The target is an EthD domain-containing protein from Aspergillus.

Target sequence: MCDKSNLPTPKPLIRVSSFFTRHPSLSKADFDKYWREVHGPLVLNSKIYSEAKILQYSQVHNRQDLTEAAAKLGPRPLDFEWDACSEMYFHSWEDYEKFATSEEMRDVLGPDGARILCPERGVRVMVTLVDPLVASVL

Starting minibinder sequence: MAKLLDIHETESGKKIEIWEFNGKVYAKPKNPLDMLNITDEDIEDVREHLKSLGIKEFKVAGFPI

All structures and binding outcomes described here are computed predictions, not measurements.

Trial 1 makes the mutation M35→I in the binder's first helix, and predicted affinity decreases relative to the starting design. That design remains the reference, the best so far and the one on which new mutations are made. M35 lies against target R106, G110 and P111, whereas the isoleucine variant cannot be placed reliably on the target. A side chain that branches next to the backbone may fit this spot poorly.

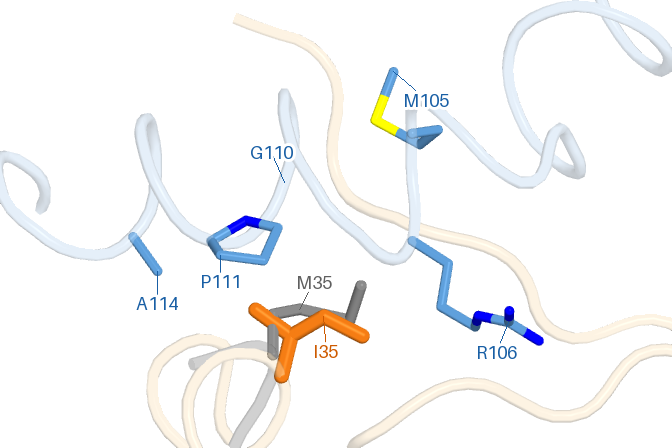
M35→I beside target R106, G110 and P111, with the old side chain gray, the new one orange and target residues blue. These views use one predicted model apiece and draw its polar contacts as dashes; only those that persist from model to model count as bonds in the text.

Trial 2, P32→V in the same helix, leaves predicted affinity about the same and is not kept. The proline touches target L117 and P119, while valine touches P119 and G122. Elsewhere, binder P64 gains contact with target M88 and Y96, but binder K24 loses its packing against target E97, as does binder M35 against R106 and G110. These gains and losses may cancel.

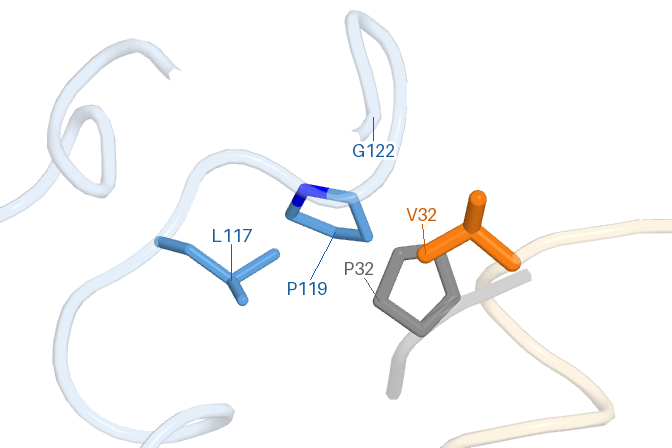
P32→V with target L117, P119 and G122.

In trial 3, P64→I in the binder's C-terminal loop gives a comparable predicted binder, so the reference stands. Proline rests on target F99 and M105. Isoleucine keeps F99, trades M105 for M88 and Y96, and forms a hydrogen bond from its backbone to target S18. One set of hydrophobic contacts seems to substitute for another.

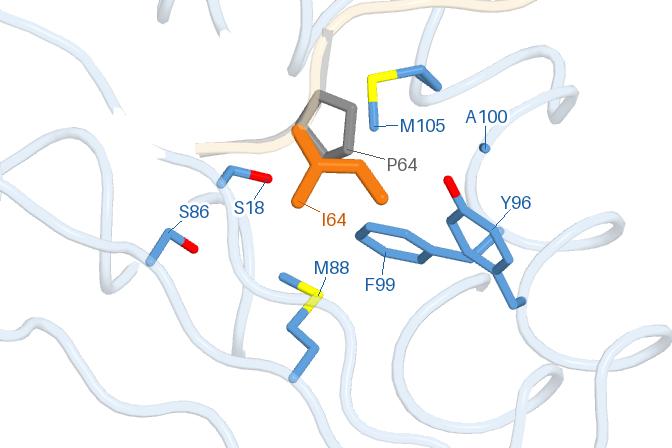
P64→I among target S18, M88, Y96, F99 and M105.

Trial 4 shortens a first-helix side chain with L36→A. Predicted affinity hardly moves, and the reference keeps leucine. L36 spans target P111, A114 and R115, while alanine reaches only P111. Packing also disappears between binder K24 and target E97, and between binder M35 and target G110. The leucine's extra reach apparently contributes little.

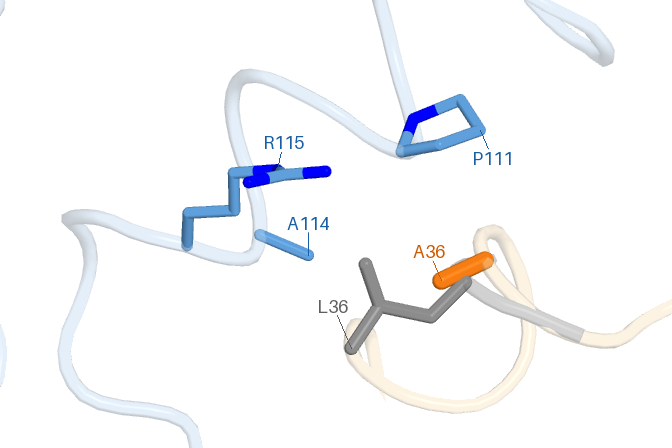
L36→A next to target P111, A114 and R115.

Trial 5 reverses a charge in a binder loop with K56→D, and the variant is a similar predicted binder. Neither lysine nor aspartate makes a lasting contact with the target, which probably explains why so large a chemical change matters so little. The reference retains K56.

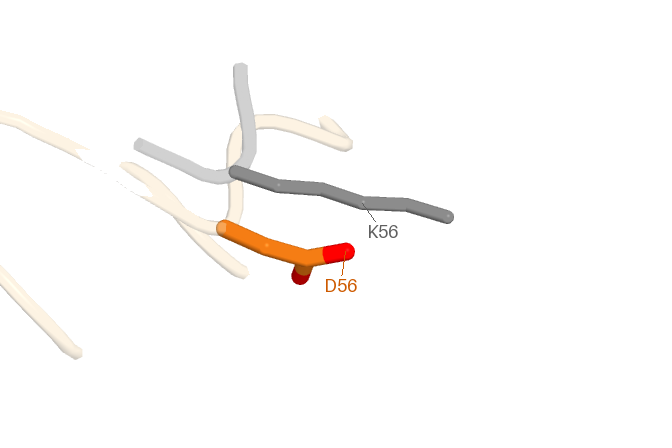
K56→D, with no target residue near enough to be drawn.

With I43→E in the second helix, trial 6 yields a poorer predicted binder, which is set aside. I43 sits against target R106, and the glutamate variant has no dependable bound structure. An acid beside an arginine can form a salt bridge, but arginine also has a hydrocarbon stem, and a nonpolar partner may suit it better here.

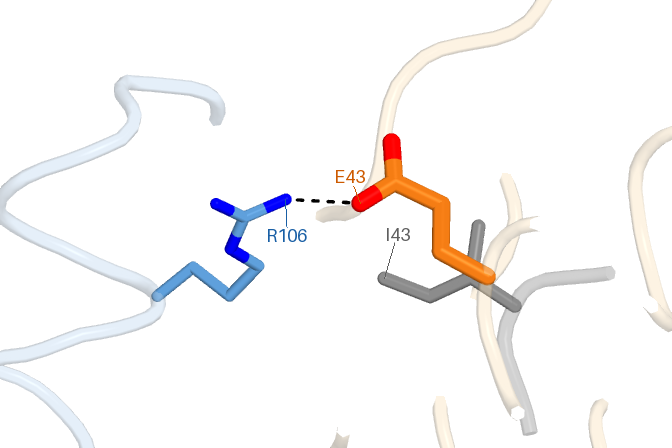
I43→E near target R106.

Trial 7 changes the binder's C-terminal residue, I65→Y, and predicted affinity decreases, so isoleucine stays. I65 nestles among target F20, H39, G113, I116 and L117, while its backbone hydrogen-bonds to target W35, Y57 and S86. With tyrosine, the binder's placement becomes uncertain. The larger ring and its hydroxyl probably do not fit the pocket, and could pull the backbone away from those bonds.

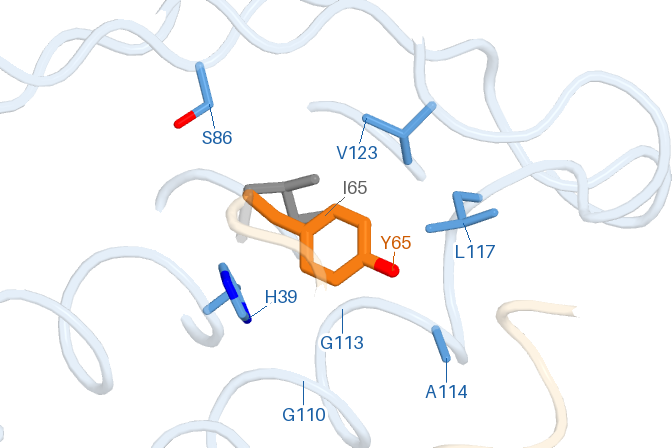
I65→Y amid target H39, S86, G113 and L117.

Trial 8 introduces G62→H in the C-terminal loop, producing a poorer predicted binder that is dropped. G62 makes a backbone-to-backbone hydrogen bond with target A100, and no trustworthy complex emerges with histidine. Glycine allows close approach and unusual backbone angles, either of which this loop may need.

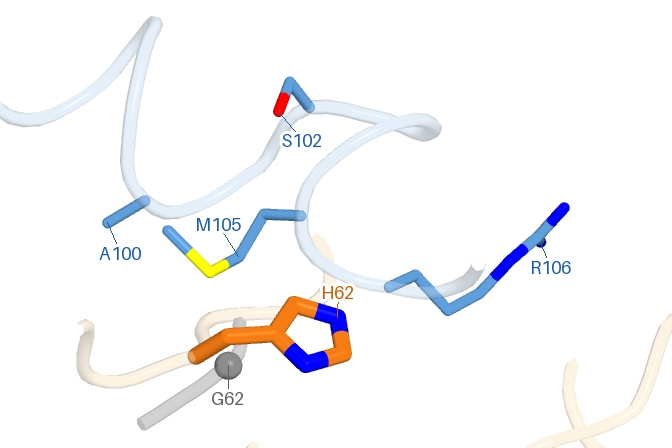
G62→H with target A100, S102, M105 and R106.

After K59→H on the fourth strand in trial 9, predicted affinity decreases and the reference holds. K59 forms a salt bridge with target E97 and leans on T101, but the histidine variant finds no clear binding arrangement. Histidine is shorter and mostly uncharged at neutral pH, so loss of the charge pair is a plausible cause.

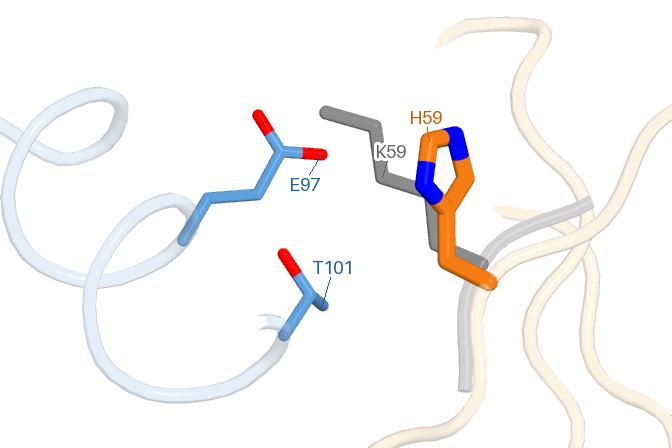
K59→H facing target E97 and T101.

Trial 10, Y26→Q on the third strand, makes the design a poorer predicted binder and is discarded. Y26 hydrogen-bonds to target E97 and presses against both E97 and T101. The glutamine complex is too uncertain for its contacts to be read. Glutamine can also donate a hydrogen bond, which suggests that the ring's reach, rigidity or broad surface matters.

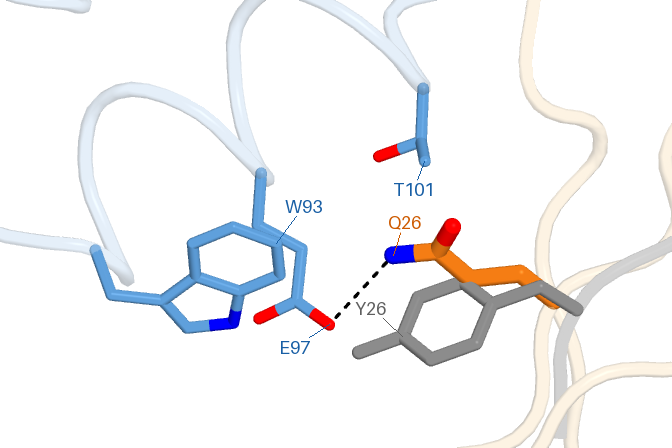
Y26→Q alongside target W93, E97 and T101.

Trial 11 returns to the first helix with M35→Y, and predicted affinity is essentially unchanged, so methionine remains. Tyrosine keeps the contacts with target G110 and P111 but loses R106, and binder I65 no longer touches target L117. Since a large ring is tolerated, the difficulty with isoleucine at this position is more likely shape than size.

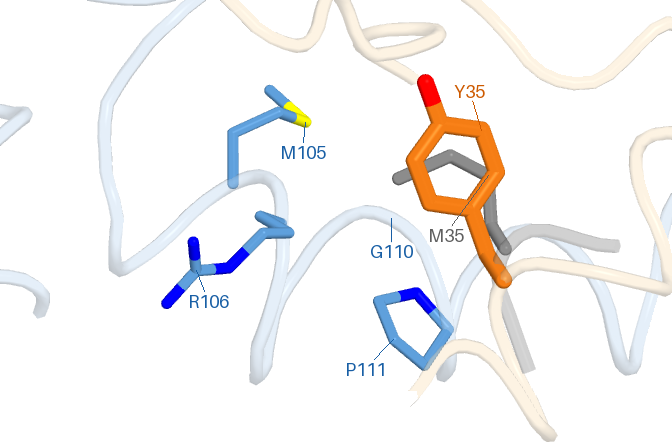
M35→Y beside target R106, G110 and P111.

Trial 12 places L33→Q in the first helix, and predicted affinity increases greatly. This variant becomes the reference. Leucine simply lies against target A114 and P119, whereas glutamine keeps the P119 contact and hydrogen-bonds to the backbone of A114. Binder P32 loses its own contact with P119. The gain plausibly comes from giving a target backbone group a polar partner, which leucine cannot provide.

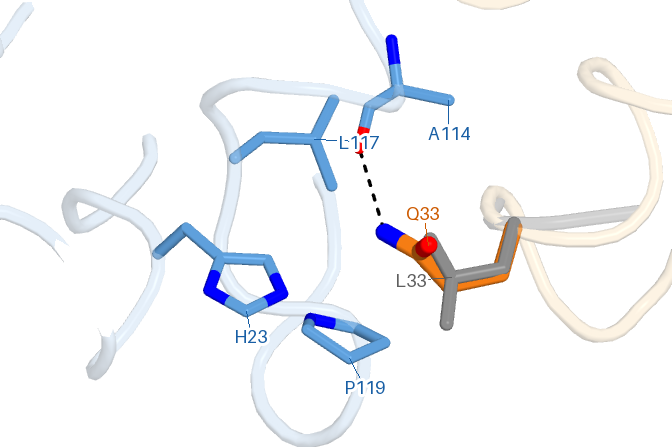
L33→Q with target H23, A114, L117 and P119.

Trial 13 adds L36→M to the reference carrying Q33, and the result is a poorer predicted binder, so leucine is retained. Methionine meets the same target residues, P111, A114 and R115, and the contacts therefore do not explain the decline. Alanine's earlier tolerance, seen before Q33 was present, does not extend to every replacement.

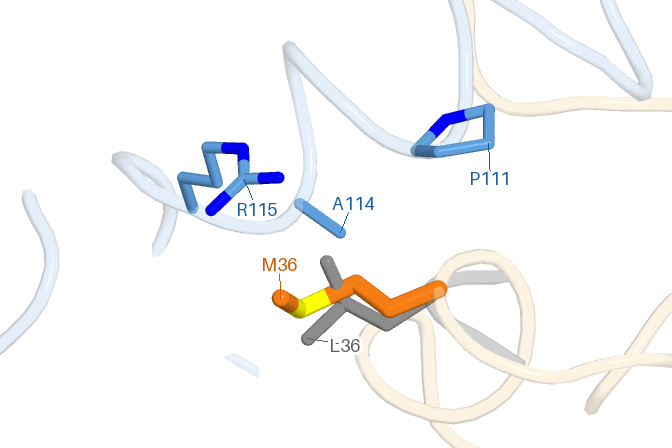
L36→M next to target P111, A114 and R115.

In trial 14, I38→L in the loop after the first helix gives a better predicted binder, and L38 joins Q33 in the reference. Isoleucine only grazes target R106, and leucine has no persistent target contact. The interface contacts offer no explanation, although the change in branching might help the binder's own loop settle.

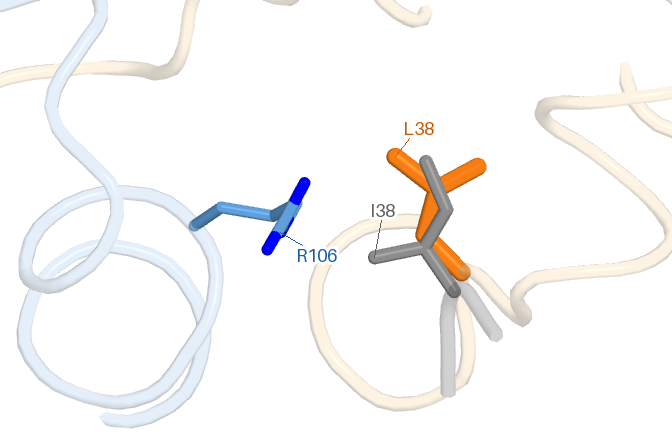
I38→L near target R106.

Trial 15 puts P64→T into the C-terminal loop. Predicted affinity decreases, and proline stays. In the current reference, P64 contacts target F99, A100 and M105. Threonine touches target M88 and F99, and its backbone hydrogen-bonds to S18. Isoleucine makes that same bond in trial 3 without a net gain, so the likelier issue is a small polar side chain in hydrophobic surroundings.

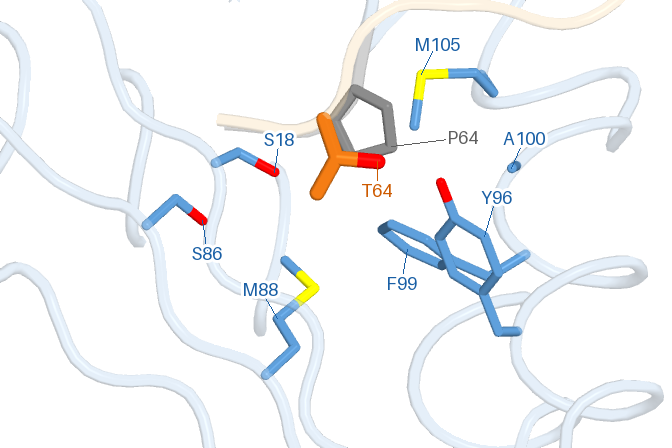
P64→T among target S18, M88, F99, A100 and M105.

Trial 16 tests G62→W in the same loop, and the variant is a poorer predicted binder that is not adopted. Tryptophan preserves the backbone hydrogen bond to target A100 and adds contacts with M105 and G110. However, binder K59 loses its salt bridge to target E97, and binder P64 exchanges target A100 for M88. Taken with the histidine result, this suggests that bulk here disturbs how the binder sits, even when it adds local contacts.

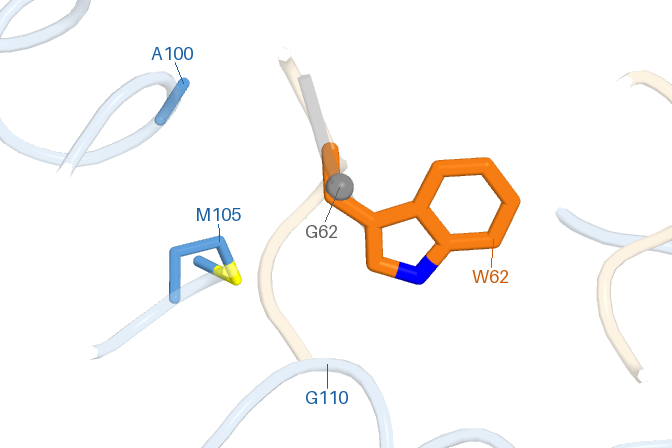
G62→W with target A100, M105 and G110.

The best design overall carries L33→Q and I38→L. It is a far better predicted binder than the starting design, although its modelled interface is only moderately certain.

Final sequence: MAKLLDIHETESGKKIEIWEFNGKVYAKPKNPQDMLNLTDEDIEDVREHLKSLGIKEFKVAGFPI

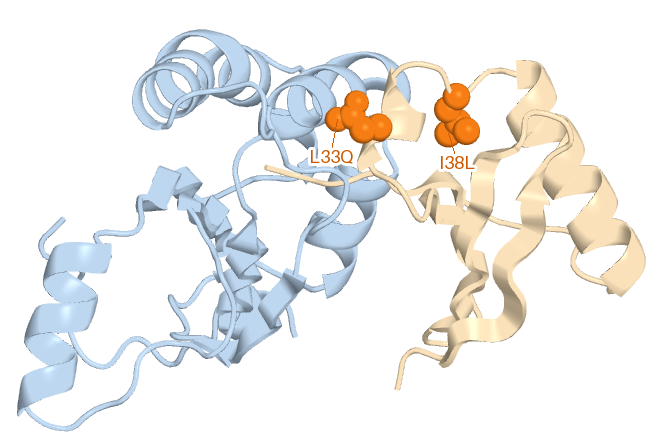
The whole final complex, with the target pale blue, the binder pale orange and the side chains from L33→Q and I38→L as orange spheres.

Against this target, the predictions favor a binder whose C-terminal loop fits closely into a largely hydrophobic pocket. That means isoleucine at binder position 65, with its backbone bonded to target W35, Y57 and S86, a nonpolar residue such as proline or isoleucine at 64, and glycine at 62 beside target A100. Around target E97 and T101, they favor a positively charged lysine at binder position 59 and an aromatic hydrogen-bond donor, tyrosine, at 26.

In the binder's helices, the largest predicted gain comes from glutamine at 33, which reaches the backbone of target A114. Binder position 35 accepts methionine or tyrosine, 36 accepts leucine or alanine, and 43 prefers hydrophobic isoleucine against target R106. Leucine is favored at loop position 38 despite making no stable contact.

The predictions argue against bulky rings at binder positions 62 and 65, threonine at 64, glutamate at 43, isoleucine at 35 and methionine at 36, and against giving up the charge at 59 or the ring at 26.